# A Minibinder Against a YqaJ Recombinase Domain

Target, YqaJ viral recombinase domain-containing protein from the hake *Merluccius polli* (possibly one domain of it): MCSFQKIAITPSQSVALERETRQQDTNKTWHLARAPRLTSSVFKAICSRRADFDALAVRFKDTSSKQTKAMRRGIELEPVAAQQYSVITGNLISPVGFVVNPHAPHLGTSSDRRSDGSYRLKEIHAYYYQIIGQLGLTGMPWCDFFVMCAEDYLLQRIHFDVEKWCEMKDKLDMFFFNYFLPRYT

Starting binder, a minibinder of 68 residues: QRPESVALPPEATGLAFIVAFDPELGLTIREAMDTLDELARRAEAGISEEDSADLPQPAVPLYAVEEQ

Here is the predicted structure of the unmutated complex.
């Protein structure tokens, strides 16, 4: 049973959803909560699209994702990278499940094994869209972008840009209500 | 404006977007960023993750951060 009321969420339901989904891919609640929503990893693809929104909506509904060997290796490295970030910055971190803002319940954010990032600083605009979306949905003022390699890392603090977020949200709302929601079953 | 009732630890002051590559691959930061760009390009072109298995696939977890 899938209706627009299934995406509506109270603040207490949002807290419970995040808490229950911290294990992510192995959690059926995590998958079910993501399916009727647009997640931050796809925000650039939606916001940069100029035409053929029907085709994009079909693609998002038909997407299936299977774990590859490389993806499983990345999941194994997650705790190591998180520890390295914490050591380098001195900051405490905790994992986050699936976050839904009650004021924008058709959108959501959590970690995603697929990456929509771009190459250099402008090439990470897909990640930039994802990060701005995460900040807009959580209300946080900044996000540290951290890339860990063997003995080298990139660390860049990205500050919330409310004007960019508003521009993005207008496009995300247009796509969701006019193209994605009508085809969702 | 900061959403009320967002499900994050109350002490959180920010987020962390962490991208982890297998250290055994020996990637430089430039090579890692090139890989991220190619993965994004393939995804935008509709190429499945299975068809991109020849590229390193990072984990991209979201973390709440308490700045010390």

## The site and the starting complex

The binder's first strand (residues 13 to 21) lay along the target strand containing W142, D144, F146 and M148, joined to it by backbone hydrogen bonds. L15, F17 and V19 of the binder packed against target residues such as L135, I131, Y127 and V147. The second binder strand (59 to 66) paired with target residues L92, S94 and V96. Between the strands, the binder's helix set I29, M33 and L36 against target residues V147, L154 and Y127. Charged binder residues ringed this core: D22, E44, E49, E50 and E67 faced target residues R73, K44, R114, K66 and R157.

All structures and binding effects described here are model predictions, and experiments might show something different. Each variant was compared with the reference, meaning the best design so far.

## The second strand and the charged rim

The first variant combined D to N at position 22, E to D at position 44, A to P at position 64 and V to T at position 65. In the presence of these mutations, binding to the target appeared unaffected in the model, and the starting design remained the reference. N22 lost the salt bridge to target R73, while D44 kept the one to K44. P64 kept its backbone hydrogen bond to S94. T65 gave up packing on Y85 and N91, but its side chain gained a hydrogen bond to the backbone of L92. That new polar contact may have offset some of the lost packing.

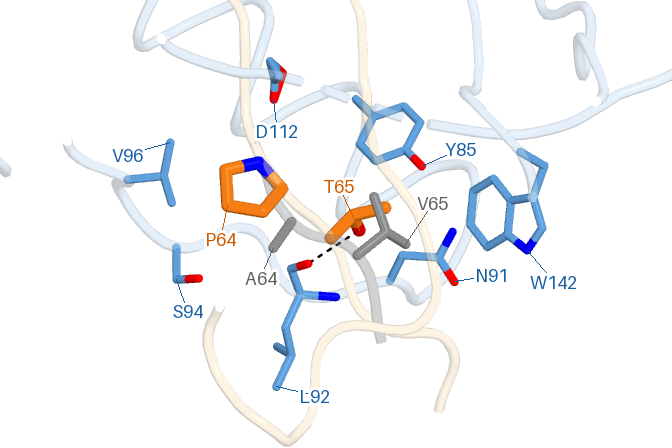
The mutations A to P at position 64 and V to T at position 65, with old side chains gray, new ones orange, and target residues including Y85, L92, S94 and W142 blue. Each close-up shows one of several predicted models, with close polar atoms joined by dashes; the text goes by what most predictions agree on, which may be fewer bonds.

The next variant carried E to D at position 50, in a loop after the helix. With this mutation, the binder was predicted to bind the target just as tightly, so the reference stood. Both side chains packed on target K66 and formed a salt bridge with it. The likely reason is that aspartate, though shorter, keeps the negative charge that suits a lysine.

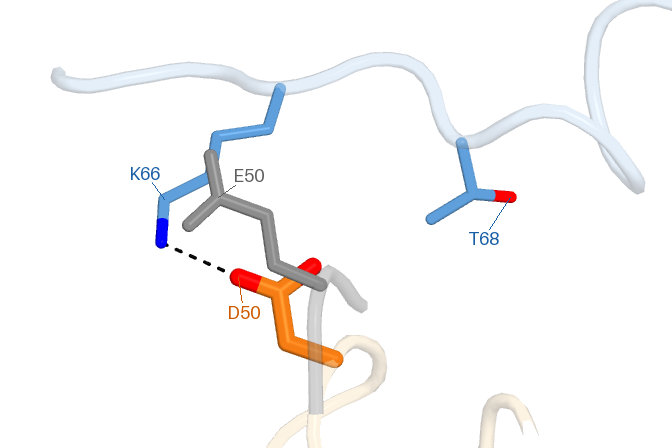
The mutation E to D at position 50, beside target residues K66 and T68.

E to K at position 24 reversed a charge in the loop between strand 1 and the helix. For the binder in complex with the target, this was a predicted affinity-neutral change, and it was not carried forward. E24 had only grazed target R73, and K24 made no steady contact at all. A side chain with so little to hold probably had little to lose.

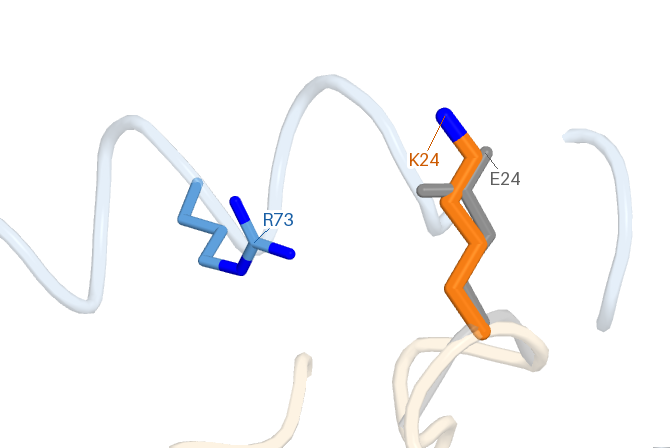
The mutation E to K at position 24, near target residue R73.

P to M at position 61 altered the second strand. The mutation was predicted to improve affinity for the target, and M61 entered the reference. Methionine is longer and more flexible than proline, yet both packed on the same target residue, E78. Elsewhere, I18 lost its packing on A81, and P23 lost its packing on L77 and A150. The listed contacts therefore do not explain the gain.

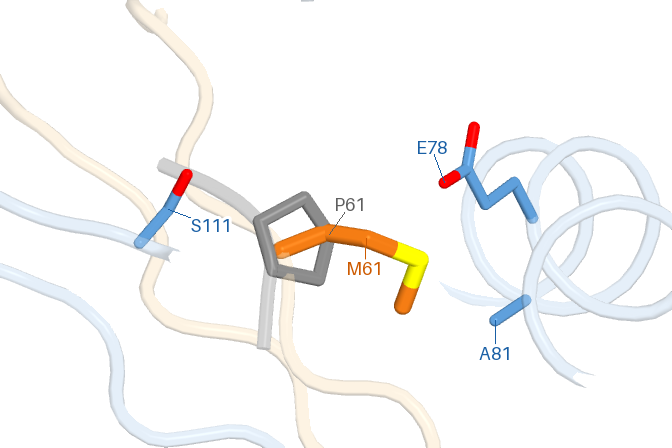
The mutation P to M at position 61, near target residues E78, A81 and S111.

E to R at position 66 reversed a charge at the end of the same strand. In its presence, predicted binding to the target appeared unaffected, and the reference was kept. Both residues packed on target L92 and shared a backbone hydrogen bond with it. Since L92 is uncharged, the sign of the charge at position 66 may matter little.

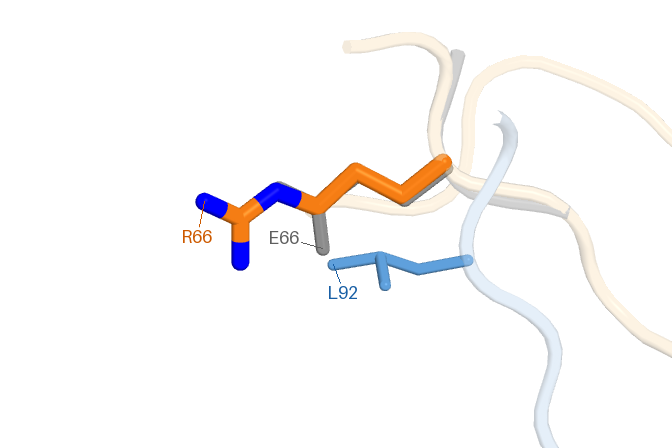
The mutation E to R at position 66, beside target residue L92.

## The helix above the 114 to 119 loop

A to G at position 40 removed a methyl group from the helix. With this mutation, the binder was predicted to bind the target just as tightly, and the reference did not change. A40 had only brushed target residues G117 and E123, and G40 made no steady contact. So small a loss at so light a contact probably cost little.

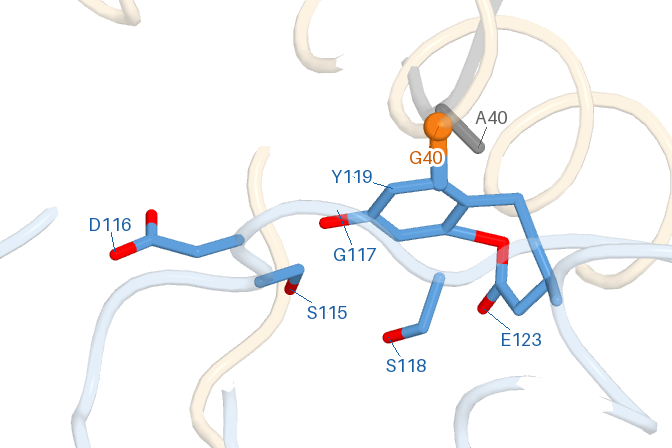
The mutation A to G at position 40, near target residues D116, G117, Y119 and E123.

A to M at position 43 placed a much larger nonpolar side chain further along the same helix. For the binder in complex with the target, this was a predicted affinity-neutral change, and A43 stayed in the reference. A43 had lightly touched target D116; M43 lightly touched target residues R59 and R114 instead. Those charged neighbors probably offer a nonpolar side chain little to bury against.

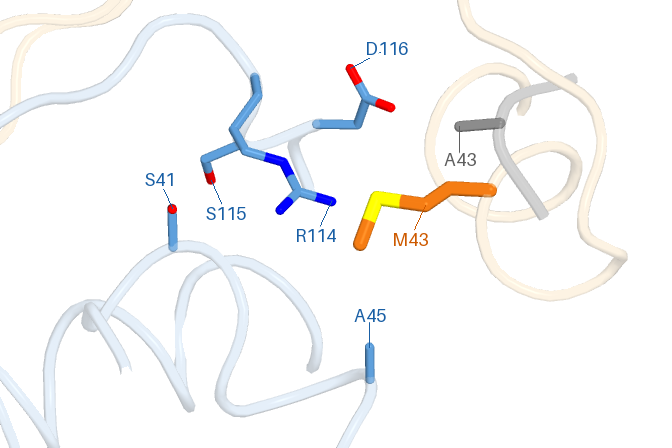
The mutation A to M at position 43, near target residues S41, A45, R114 and D116.

## The first strand and the N-terminal arm

The next variant combined G to A at position 14, F to T at position 17, D to F at position 22 and A to S at position 32. Together these mutations were predicted to weaken affinity for the target, and none was carried forward. F17 had packed on target residues Y127, Q130, I131 and F145; T17 kept only I131 and gained a hydrogen bond to Q134. A14 gained packing on W142, and F22 exchanged the salt bridge with R73 for packing on R73 and L77. S32 touched V147 and C149 as lightly as A32 had. Losing the large aromatic ring at position 17 is a plausible cause, but the variant does not isolate it.

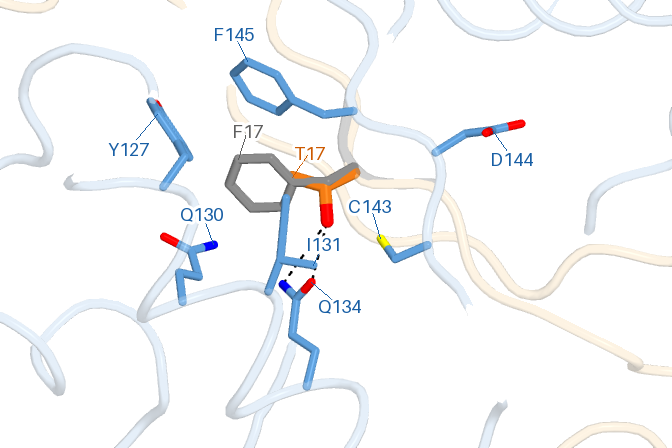
The mutation F to T at position 17, among target residues Y127, Q130, I131, Q134 and F145.

Another variant joined L to I at position 8, P to A at position 23, A to G at position 40 and L to I at position 62. In their presence, predicted binding to the target appeared unaffected, leaving the reference in place. I8 kept packing on target residues T138 and M140 but lost V96. A23 packed on A150 where P23 had packed on M148, G40 made only light contact, and I62 kept S111 and Q134. Leucine and isoleucine are similar in size and greasiness, which probably explains why so much packing survived.

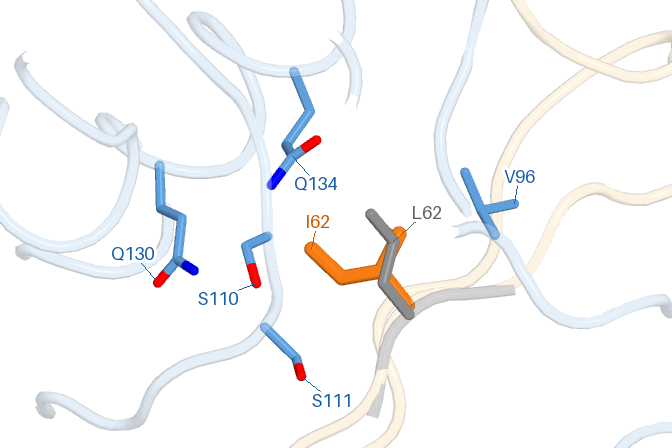
The mutation L to I at position 62, near target residues V96, S111 and Q134.

The next variant carried A to G at position 7, E to D at position 24, A to E at position 45 and D to E at position 51. With these mutations, the binder was predicted to bind the target more tightly, and all four joined M61 in the reference. G7 only grazed target residues V15 and E18, where A7 had packed, and also R22. Positions 24, 45 and 51 made no steady target contact before or after. Elsewhere, P23 gained packing on A150 and M33 on V147. These contacts do not show which mutation helped.

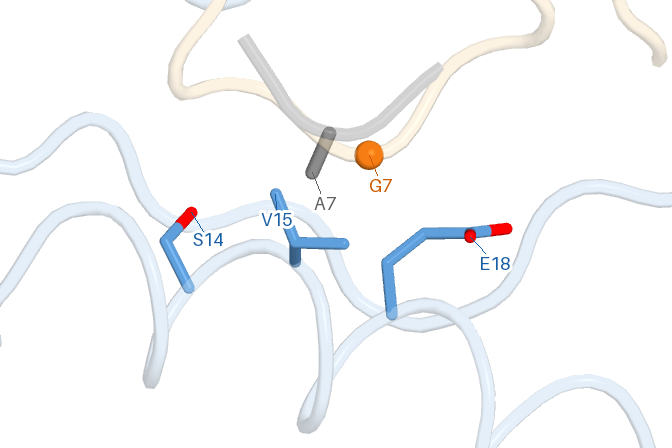
The mutation A to G at position 7, near target residues S14, V15 and E18.

R to A at position 2 trimmed the N-terminal arm. For the binder in complex with the target, this was a predicted affinity-neutral change, and R2 was retained. R2 had packed on target M140, while A2 made no steady contact. M140 is uncharged, so the arginine's charge probably had little to pair with there.

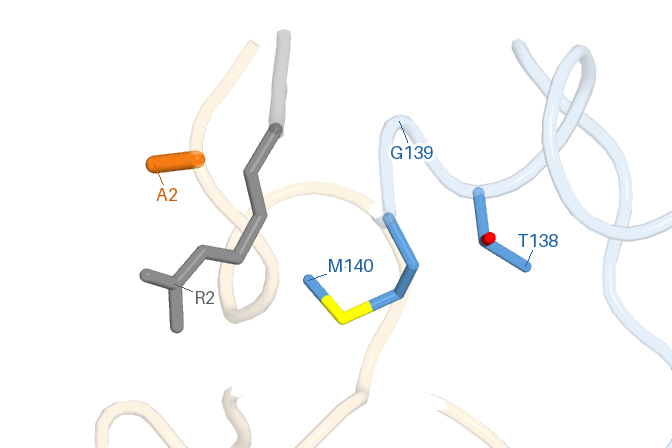
The mutation R to A at position 2, near target residues T138, G139 and M140.

## Strand, helix and arm in combination

The next variant brought together F to T at position 21, R to L at position 30, A to G at position 40 and Q to Y at position 68. As a set, they were predicted to weaken affinity for the target, and the reference was unchanged. T21 kept the backbone pairing with target M148 and added a side-chain hydrogen bond to its backbone. L30 lost R30's packing on Y119, G40 lost packing on D116, and Y68 still packed on L92. The contacts do not single out a cause, although A to G at position 40 had been neutral alone.

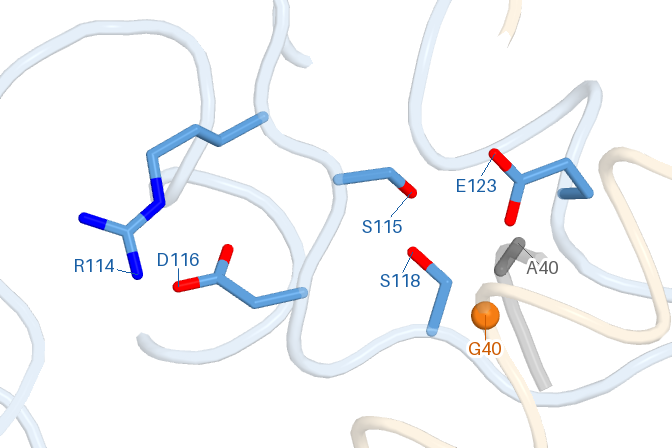
The mutation A to G at position 40, near target residues R114, D116, S118 and E123.

Another combined S to A at position 5, R to E at position 30, D to E at position 34 and M to G at position 61. In their presence, predicted binding to the target appeared unaffected, and the reference was kept. A5 lost S5's packing on target P11 and its backbone hydrogen bond to S14. E30 lost Y119, position 34 touched nothing steadily in either form, and G61 only grazed E78. I18 gained packing on A81 and A82, and A20 on E78, which may have compensated in part.

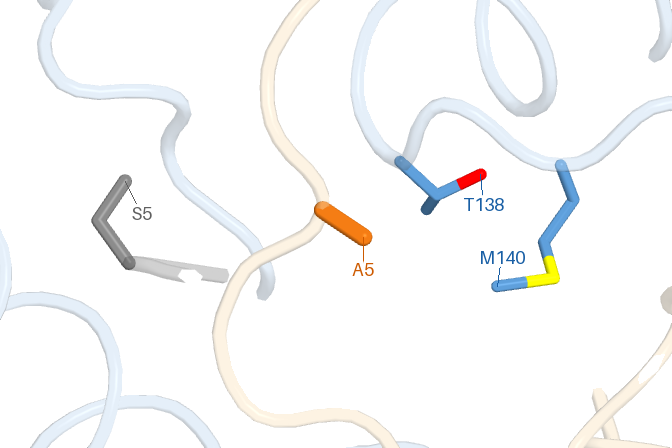
The mutation S to A at position 5, with the old binder laid onto the new pose near target residues T138 and M140.

P to H at position 3, G to L at position 7, D to L at position 37 and E to W at position 49 came next. With these mutations, the binder was predicted to bind the target just as tightly, and none was carried forward. W49 packed on target residues T68, R114, S115, D116 and Y119, where E49 had made only light contact. L7 packed on V99, N101 and P102, and L37 on I124, while H3 made no steady contact. L8 lost V96 and P23 lost A150, which may have offset some of the new packing.

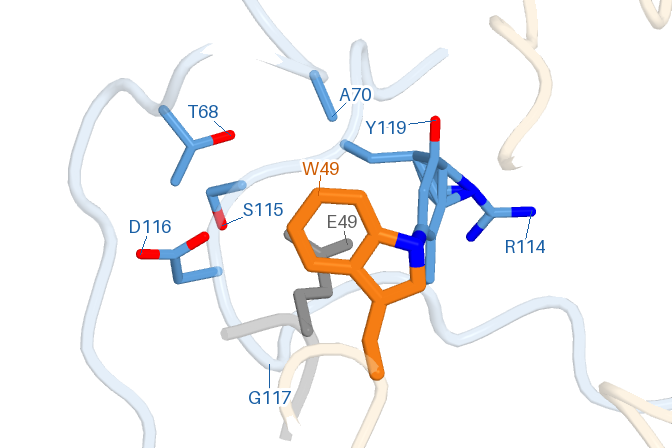
The mutation E to W at position 49, near target residues T68, R114, D116 and Y119.

D to N at position 37 changed one helix residue. For the binder in complex with the target, this was a predicted affinity-neutral change, and D37 remained. D37 sat near target D116, a like charge, and packed on G117; N37 only grazed Y119. Relief from the repulsion may have balanced the lost packing.

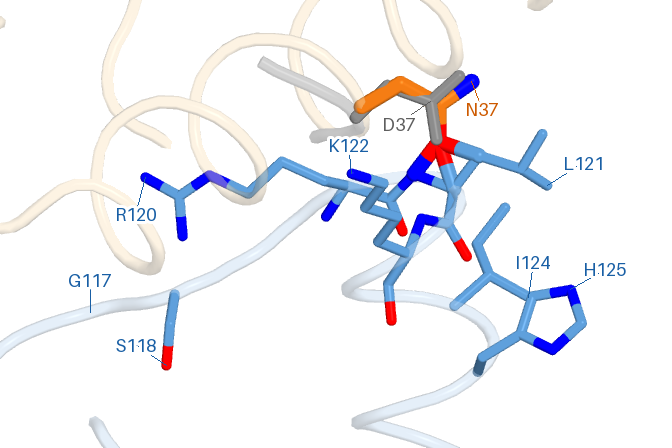
The mutation D to N at position 37, near target residues G117, S118, I124 and H125.

## The best design

The best design was the reference carrying G7, D24, E45, E51 and M61. It was predicted to be far better than the starting binder, with a confidently modeled interface.

Best binder sequence: QRPESVGLPPEATGLAFIVAFDPDLGLTIREAMDTLDELARRAEEGISEEESADLPQPAVMLYAVEEQ

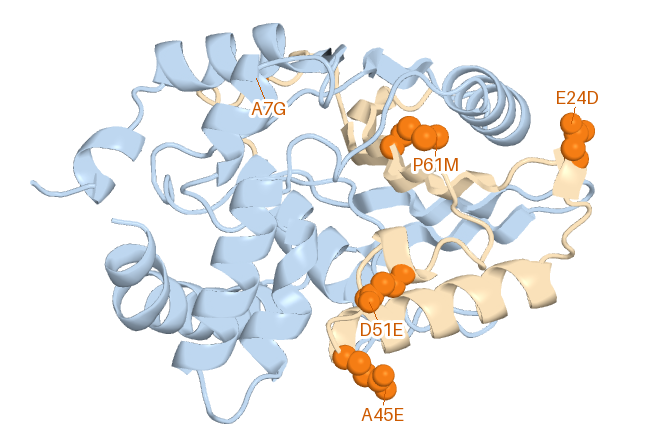
The whole final complex, with the target pale blue, the binder pale orange, and side chains that differ from the start shown as orange spheres.

## What this target wants from a binder

The predictions favor a binder whose first strand pairs with target residues 142 to 148 and presents nonpolar side chains there. L15, I18 and V19 fill this role but were never varied. At position 17, the modeled contacts favor a large aromatic residue; threonine is best avoided, though it was tested only alongside other mutations. The same caution applies to threonine at position 21.

On the second strand, methionine is favored over proline at position 61. That preference is tentative, because glycine there was neutral within a combination. Positions 62 and 65 tolerated modest changes within combinations, and position 66 accepted either charge. On the helix, I29, M33 and L36 supply nonpolar contact and remain untested, whereas positions 37, 40 and 43 appear forgiving.

At the rim, an acidic residue at position 50 suits target K66, and one at position 44 suits K44. E67 pairs with R157 but was not tested. Glycine at position 7 belonged to an improved set, but its own share is unknown. Finally, new contacts alone are a poor guide: tryptophan at position 49 gained many, and the combination containing it was still predicted to be neutral.